Scientist: The surface in question is one face of an NTF2 domain-containing protein from Kitasatospora, and the sequence here may be just one domain of it. The face is built from strands with loops along the edge, and a 63-residue helical minibinder covers it. These are the starting sequences.
Target: MDFNSIANSFVGHYYTTFDGGIATRNNLASLYRPESMLTWEGKQVQGQAGIIETISRPELAVVKHSVTSSDAQPAPGGGVLVLVTGNLAVDNAFDKPMLFTETFNLQPIPDQPGGFFVYNQVFRLVFA
Starting binder: MKREPRPDANSPEMRRIVEVIEDVIDKKIKDKREAEEVKEILRRERPYASREDLVLLYFALTR

Structure prediction before any mutation:
Amino acid sequence: MDFNSIANSFVGHYYTTFDGGIATRNNLASLYRPESMLTWEGKQVQGQAGIIETISRPELAVVKHSVTSSDAQPAPGGGVLVLVTGNLAVDNAFDKPMLFTETFNLQPIPDQPGGFFVYNQVFRLVFA
Amino acid sequence: MKREPRPDANSPEMRRIVEVIEDVIDKKIKDKREAEEVKEILRRERPYASREDLVLLYFALTR
Repeated sequence: MDFNSIANSFVGHYYTTFDGGIATRNNLASLYRPESMLTWEGKQVQGQAGIIETISRPELAVVKHSVTSSDAQPAPGGGVLVLVTGNLAVDNAFDKPMLFTETFNLQPIPDQPGGFFVYNQVFRLVFA
Repeated sequence: MKREPRPDANSPEMRRIVEVIEDVIDKKIKDKREAEEVKEILRRERPYASREDLVLLYFALTR
């Protein structure tokens, strides 16, 4: 499976699970390890517990990600770099979703062939 | 107690985020006097707010 296939499968899984509500979103925890780091709107968080807490905030309870485009590249160590752009809709407050960009650095899980985890992740809304 | 304004407080992007939040305040708070009071509080506090703080406020207002 090439890096484009890995990235496309990951992005589909990630946002489907994220957008499934808080209980379903917690299933993303297995993607994160102690060395994983998320920067969310400029705030850095490291480790599974902190990352899940960050993405499970009540303000984010009901959201929908609509991917406009994604790009992928091979990264060192057999990793995959992913750049996503799209729209994020928050429940019912507005008809107009916000633009977002998000990056992932996916790395192979040691001793688990074909398995990847999120090593780095950066999320930003884009205010035009 | 002493707070310092953030270095990015007046950046074009931070000003745009505040504009978006003010638009939400106007749409969500029907009483014009109350809406203006809330916006005045935002304007007073925004130099001390991180981007994350403002984005979380935006989401809270739009729920």
What holds the two together?

Colleague: Mostly helix 3 of the binder, helped by one side of helix 1. In the starting model, binder F59 sits among target W40, E59, L60, L88, V90 and L125, an oily patch with an acidic neighbour. Around it, binder R51 pairs with target E41, E52 with K43 and R57, and E13 with R124. On helix 1, R16, I17 and V20 touch target F127. Keep in mind that all of this is calculated: a structure prediction model's score for the interface, not a lab assay, decides how each mutant is labelled, and the poses are modelled too.

Scientist: First mutant: R6->K/K27->D. R6, in a loop, touches nothing steadily; K27, on helix 1, lies against target F94. What is the expected affinity change?

Colleague: None to speak of, so the starting design remains the current lead. K6 still touches nothing, while D27 leaves F94 and forms a salt bridge with target K96. Perhaps one edge contact simply replaces another.

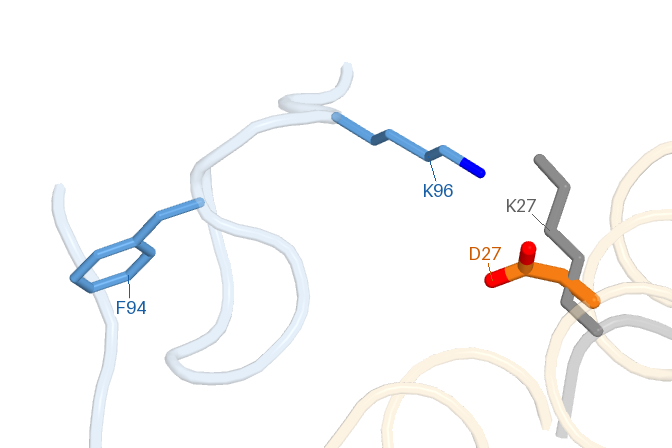
Close-up of K27->D near target F94 and K96, with the old side chain in gray, the new one in orange and the target's residues in blue. Here and below, any dashes link polar atoms that lie close in one sampled model; only those that persist from model to model count as bonds in the text.

Scientist: Next, K28->Q/F59->W. K28, on helix 1, has no steady contact; F59, on helix 3, fills the oily patch. Is this predicted to be the better binder?

Colleague: No, predicted worse, and the current lead stays. Q28 touches nothing. W59 keeps every contact F59 had and adds target F123, so the contacts don't explain the drop. Tryptophan's extra bulk may fit poorly there, but that is a guess.

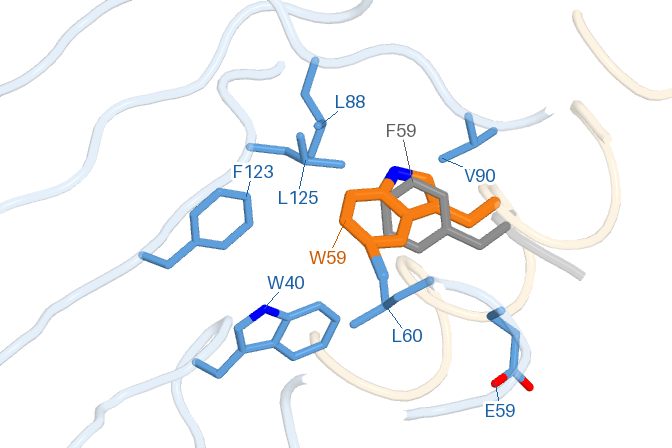
Close-up of F59->W among target W40, E59, L60, L88, V90, F123 and L125.

Scientist: Now R51->Q/T62->I, both on helix 3. R51 has a salt bridge with target E41 and an H-bond to the backbone of L125, though it also sits near the like charge of R124. T62 touches F94 and shares a backbone-to-backbone H-bond with A93. How should complex formation fare?

Colleague: It is predicted to be disfavoured, so this mutant is dropped. Q51 H-bonds to target E41 and R124, and I62 moves to V90, without the H-bond to A93. A likely factor is that glutamine is uncharged and can't replace the salt bridge, though the two swaps aren't separated.

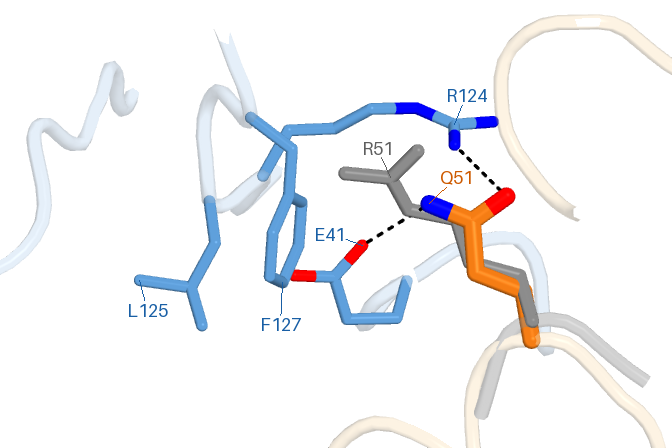
Close-up of R51->Q near target E41, R124, L125 and F127.

Scientist: R46->S/F59->V, then. R46, on helix 2, touches nothing on the target; F59 still fills the oily patch. What affinity change is expected?

Colleague: An increase, and this mutant becomes the current lead. V59 keeps target E59 and V90, gains M98, and gives up W40, L60, L88 and L125. Nearby, V55 now reaches L125, Y58 reaches F127 and T62 reaches M98. Those neighbours may make up for the smaller side chain, but S46 touches nothing and neither swap is tested alone, so the credit stays open.

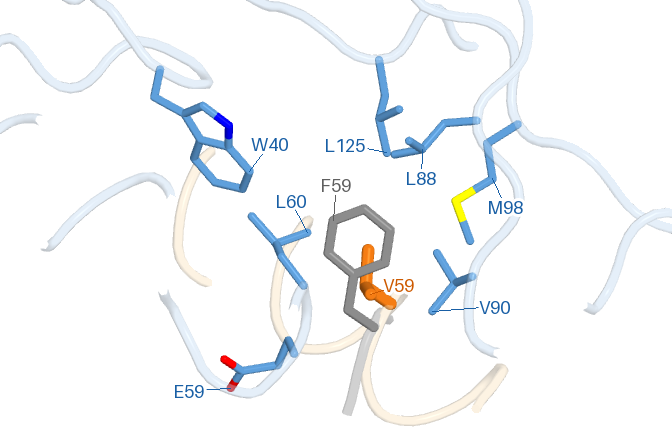
Close-up of F59->V near target W40, E59, L60, L88, V90, M98 and L125.

Scientist: On that new lead, R6->K/A49->M. Both residues are in loops, and neither has a steady target contact. Is the mutant predicted to bind better?

Colleague: No, predicted comparable, and the current lead stays. K6 and M49 touch nothing either, which probably accounts for the flat result.

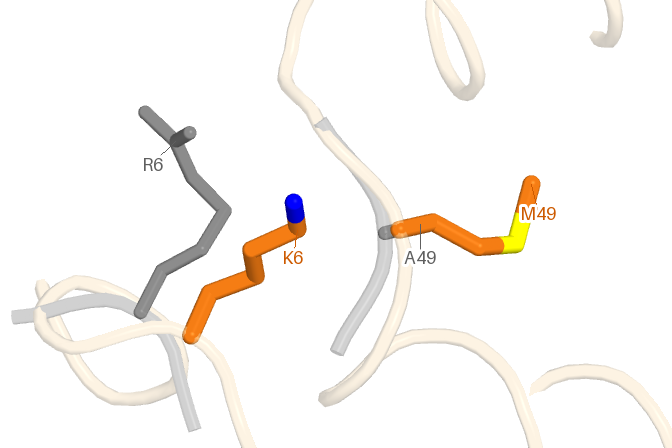
Close-up of R6->K/A49->M, with no target residue close enough to be drawn.

Scientist: E13->W/E52->R. On helix 1, E13 has its salt bridge with target R124. On helix 3, E52 pairs with K43 and R57, lies against W40, and shares a backbone-to-backbone H-bond with E41. What happens to complex formation?

Colleague: It is predicted to be strongly disfavoured, and the lead is unchanged. The model doesn't place this mutant reliably, so its new contacts can't be read. Charge is a plausible cause: R52 would bring a positive side chain to target K43 and R57. The share owed to W13 is unknown.

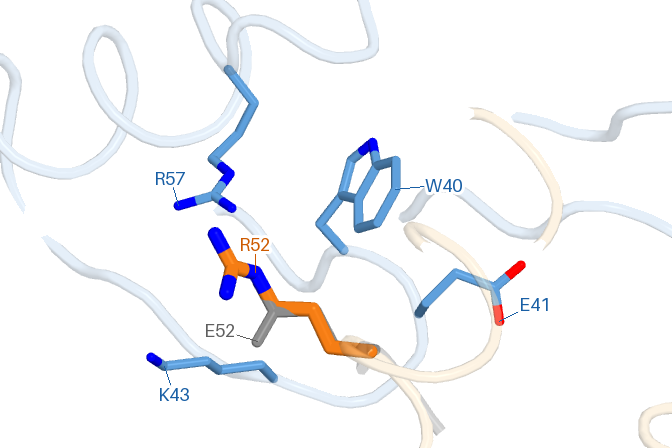
Close-up of E52->R near target W40, E41, K43 and R57.

Scientist: E13->R/I17->V, both on helix 1. E13 is paired with target R124, and I17 lies against F127. Expected affinity change?

Colleague: A large decrease, so the current lead holds. R13 has no steady contact, V17 still meets F127, and E52 loses its backbone H-bond with E41. R13 would put like charge near target R124, which probably hurts, though I17->V came along with it.

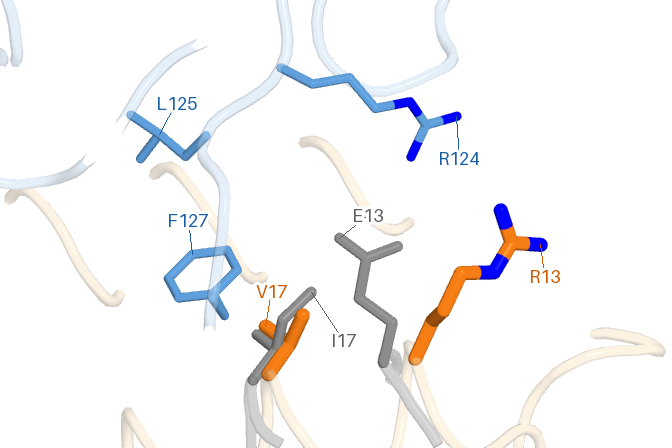
Close-up of E13->R/I17->V near target R124, L125 and F127.

Scientist: D23->E/Y58->W. D23, on helix 1, touches nothing; Y58, on helix 3, touches target M98 and F127. Is this the better binder on prediction?

Colleague: No, predicted worse, and it isn't kept. E23 stays clear of the target. W58 holds M98 and F127 and adds L125, but V59 and T62 both lose M98. The larger ring may be crowding its neighbours off that residue.

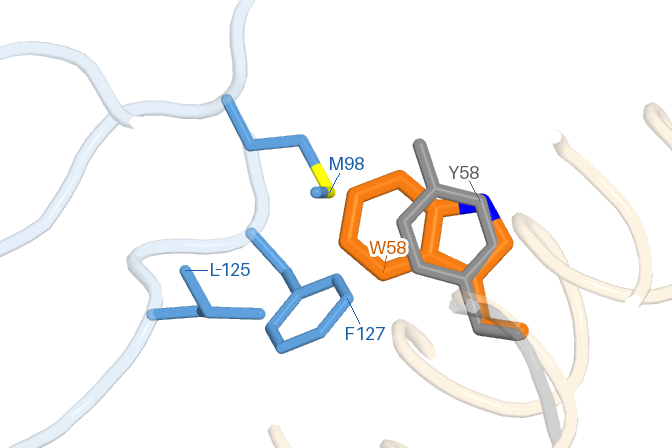
Close-up of Y58->W near target M98, L125 and F127.

Scientist: L56->V/Y58->A, both on helix 3. L56 lies against target W40, R57 and E59; Y58 touches M98 and F127. What is predicted for the complex?

Colleague: That it is strongly disfavoured, so the lead is untouched. V56 keeps all three of its contacts. A58 has none, V59 loses target E59 and T62 loses M98. Alanine is probably too small to reach what tyrosine reached, though L56->V may contribute.

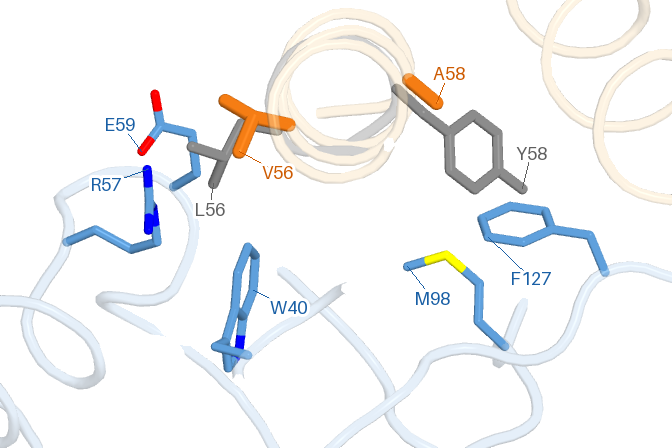
Close-up of L56->V/Y58->A near target W40, R57, E59, M98 and F127.

Scientist: V59->Y/R63->N. V59 touches target E59, V90 and M98. R63, in the C-terminal loop, H-bonds to the backbone of P58, has a salt bridge with D91, and touches E59 and V90. Expected affinity change?

Colleague: None to speak of, so the current lead stays. Y59 recovers target W40, L60, L88 and L125 and keeps E59 and V90. N63 has only an H-bond to the backbone of E59, and Y58 no longer touches F127. Gains at 59 may be offset by the lost charge at 63.

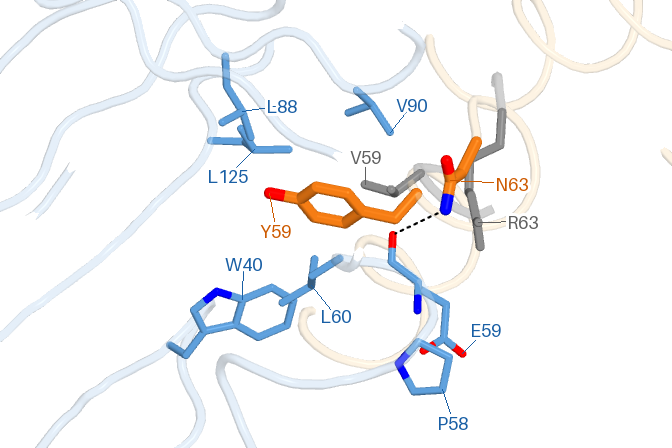
Close-up of V59->Y/R63->N near target W40, P58, E59, L60, L88, V90 and L125.

Scientist: I17->V/Y58->W. In the lead, I17 meets target F127, and Y58 meets M98 and F127. Better binder or not?

Colleague: Not better: predicted far worse, and set aside. V17 still touches F127, and W58 touches M98, L125 and F127, while T62 loses M98. The contacts don't account for so large a drop. Valine fills less space than isoleucine, which may matter against F127.

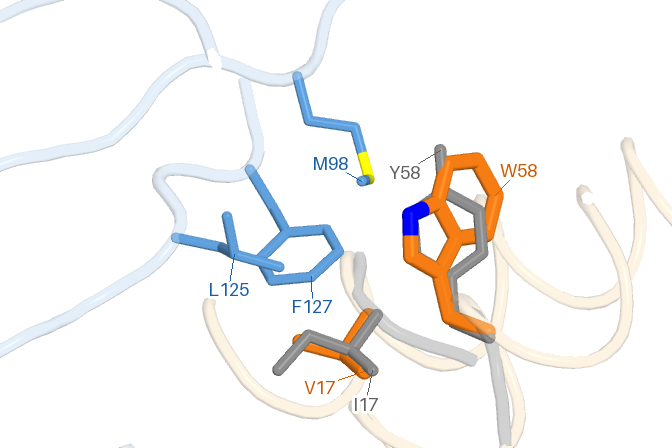
Close-up of I17->V/Y58->W near target M98, L125 and F127.

Scientist: R16->Q/I17->V, on helix 1. R16 lies along target F127 and A128 and H-bonds to the backbone of A128; I17 meets F127. How does complex formation come out?

Colleague: Predicted to be disfavoured, with no change of lead. Q16 touches F127 and H-bonds to its backbone, but loses A128. V17 stays on F127. The shorter glutamine probably covers less of this edge, although I17->V could be equally responsible.

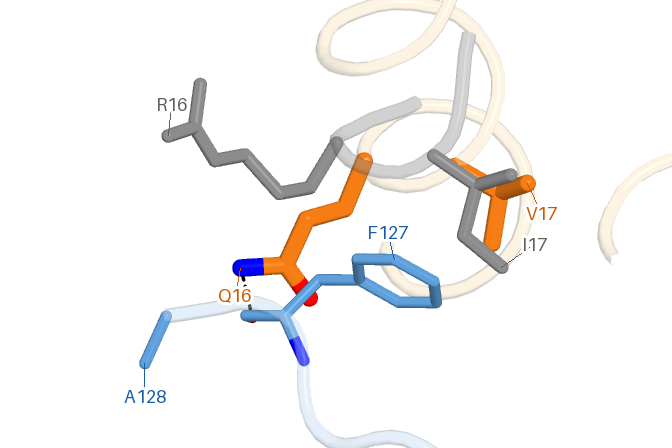
Close-up of R16->Q/I17->V near target F127 and A128.

Scientist: R51->W/V59->S, on helix 3. R51 pairs with target E41 and H-bonds to the backbone of L125; V59 touches E59, V90 and M98. What affinity change is expected?

Colleague: A large decrease, and the current lead stays. The predicted placement is too uncertain to read contacts from. Tryptophan can't form the salt bridge with E41, and serine is small and polar for an oily patch; either could be behind it.

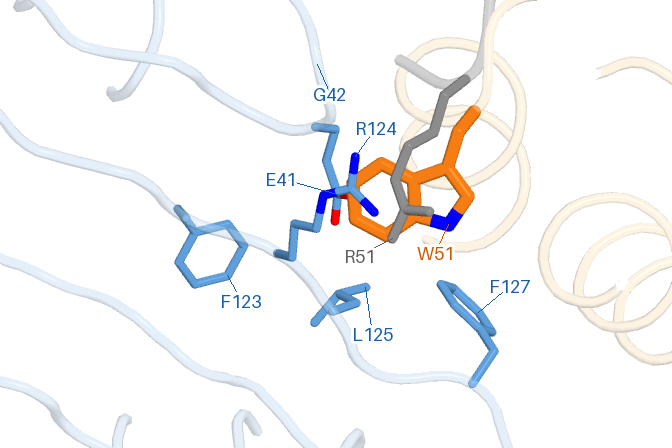
Close-up of R51->W, laid onto the earlier design's pose, near target E41, G42, F123, R124, L125 and F127.

Scientist: E52->R/L56->K. E52 pairs with target K43 and R57, and L56 lies against W40, R57 and E59. Is this mutant predicted to be better?

Colleague: No, far worse, so it goes no further. Again the model gives no dependable position for the new side chains. Both swaps add positive charge near target R57, and repulsion is the likely problem, with the blame unshared between them.

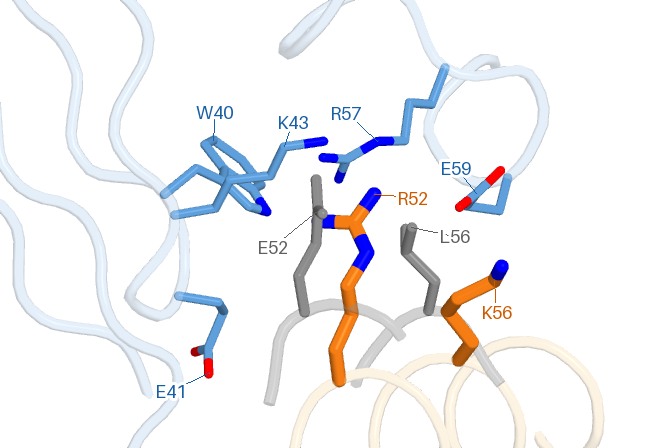
Close-up of E52->R/L56->K near target W40, E41, K43, R57 and E59.

Scientist: Y58->W/V59->F. Y58 touches target M98 and F127; V59 touches E59, V90 and M98. What is the outlook for complex formation?

Colleague: It is predicted to be favoured, and this mutant is the new current lead. F59 is back on W40, E59, L60, L88, V90 and L125. W58 touches V90, M98 and L125, leaving F127, and T62 shifts from M98 to V90. R63 loses its salt bridge with D91. Two aromatic side chains probably cover more of the oily surface, but the swaps arrive together.

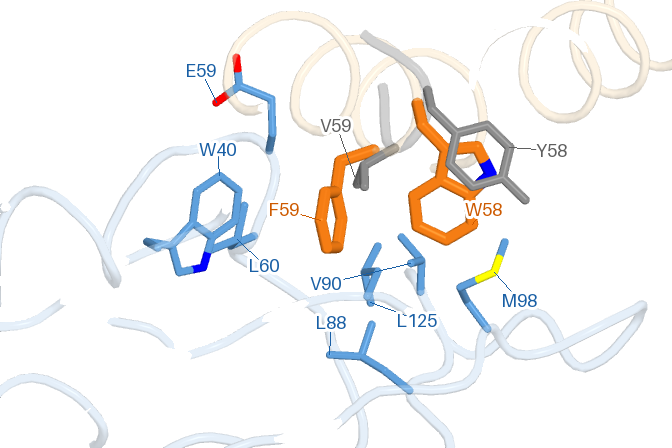
Close-up of Y58->W/V59->F near target W40, E59, L60, L88, V90, M98 and L125.

Scientist: On this lead, E13->I/V55->L. E13 has the salt bridge with target R124; V55, on helix 3, touches W40, E41 and F127. Expected affinity change?

Colleague: A large decrease, so the lead stands. I13 moves to F127 and gives up the salt bridge. L55 gains L125 but loses W40, and R16 loses its contacts with F127 and A128. Losing the charge pair is a likely cause, with V55->L a possible partner in it.

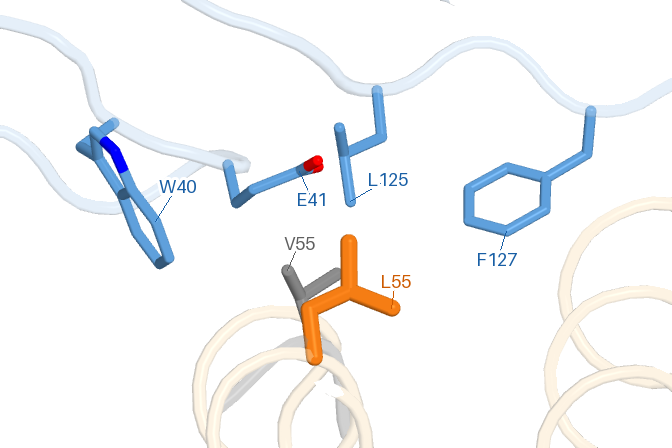
Close-up of V55->L near target W40, E41, L125 and F127.

Scientist: D23->E/K27->D, on helix 1. In this lead neither has a steady target contact. Does the prediction make it a better binder?

Colleague: No, a comparable one, and the current lead is kept. E23 and D27 touch nothing, though W58 picks up F127. With both positions off the interface, little change is unsurprising.

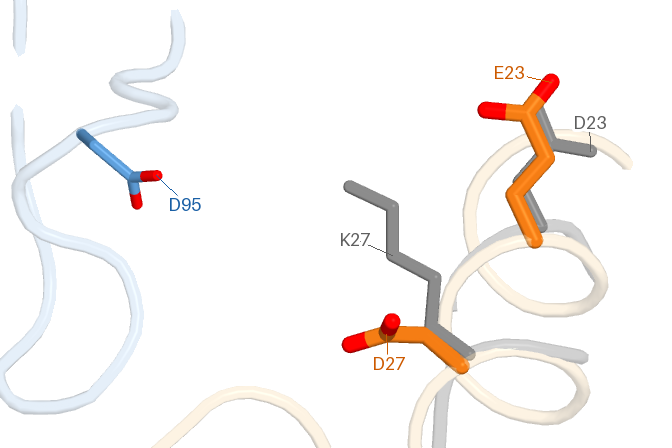
Close-up of D23->E/K27->D near target D95.

Scientist: R16->I/W58->I. R16 lies on target F127 and A128 and H-bonds to the backbone of A128; W58 touches V90, M98 and L125. And complex formation?

Colleague: Predicted to be disfavoured, leaving the lead in place. I16 keeps F127 and A128 but can't make the side-chain H-bond. I58 touches M98 and F127, losing V90 and L125. New contacts elsewhere, including K27 with target D95, don't rescue it. Isoleucine is smaller than tryptophan and not aromatic, which may be part of the cost.

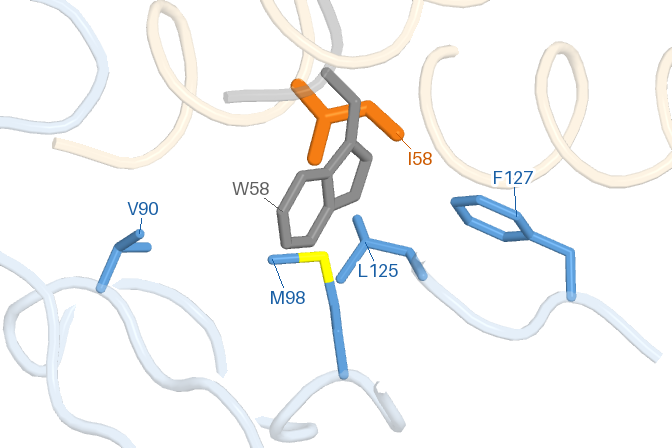
Close-up of W58->I near target V90, M98, L125 and F127.

Scientist: D23->E/T62->A. D23 touches nothing, and T62, late in helix 3, touches target V90. What change in affinity is expected?

Colleague: None to speak of, so the current lead stays. A62 still touches V90, and its backbone H-bonds with the backbone of F94. The small alanine seems to be enough here.

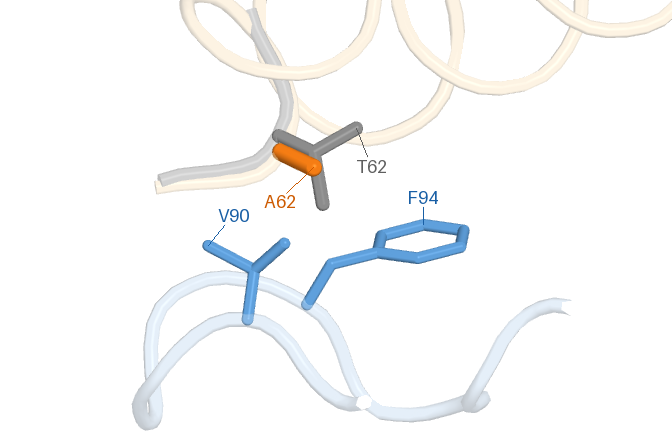
Close-up of T62->A near target V90 and F94.

Scientist: So which design finishes as the best, and how does it differ from the start?

Colleague: The Y58->W/V59->F mutant, predicted far better than the starting design. Since 59 went from F to V and back, only two differences remain: R46->S and Y58->W.
Final binder: MKREPRPDANSPEMRRIVEVIEDVIDKKIKDKREAEEVKEILRRESPYASREDLVLLWFALTR

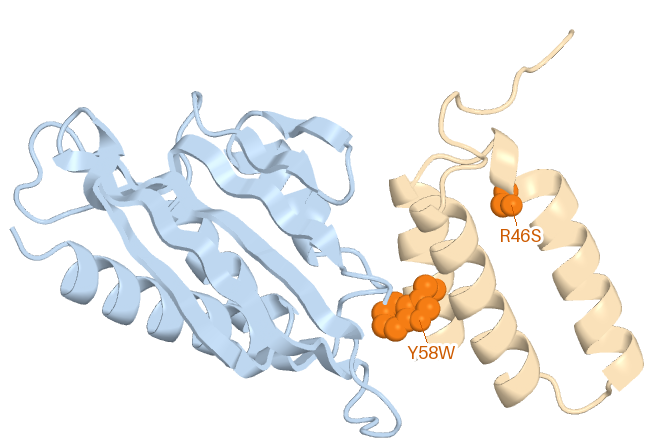
The whole final complex, target in pale blue and binder in pale orange, with the side chains that differ from the start as orange spheres.

Scientist: What does this target want from a binder, then?

Colleague: The predictions favor a large aromatic pair at 58 and 59 over the oily patch. F59 suits target W40, L60, L88, V90 and L125; tyrosine there came out comparable to valine, while tryptophan and serine appear only in losing pairs. W58 pays off beside F59, but both mutants that put it beside V59 lose. Alanine and isoleucine at 58 also sit in losing pairs.

Around that patch, charge should complement the target. Keep acids at 13, facing R124, and at 52, facing K43 and R57; every swap at either falls in a far worse mutant. Keep arginine at 51 for E41, and at 16 for the edge by F127 and A128. I17, V55 and L56 look best left as oily side chains of their present size. All of these swaps were paired, so the evidence is suggestive rather than clean.

Positions 6, 23, 27 and 49 look tolerant, and 62 accepts alanine. R46->S stays in the best design, but it touches nothing on the target and was never tried alone, so its value is unexplained. Above all, avoid positive charge facing K43, R57 or R124, and small side chains at 58. Whether any of these designs really binds is still unknown.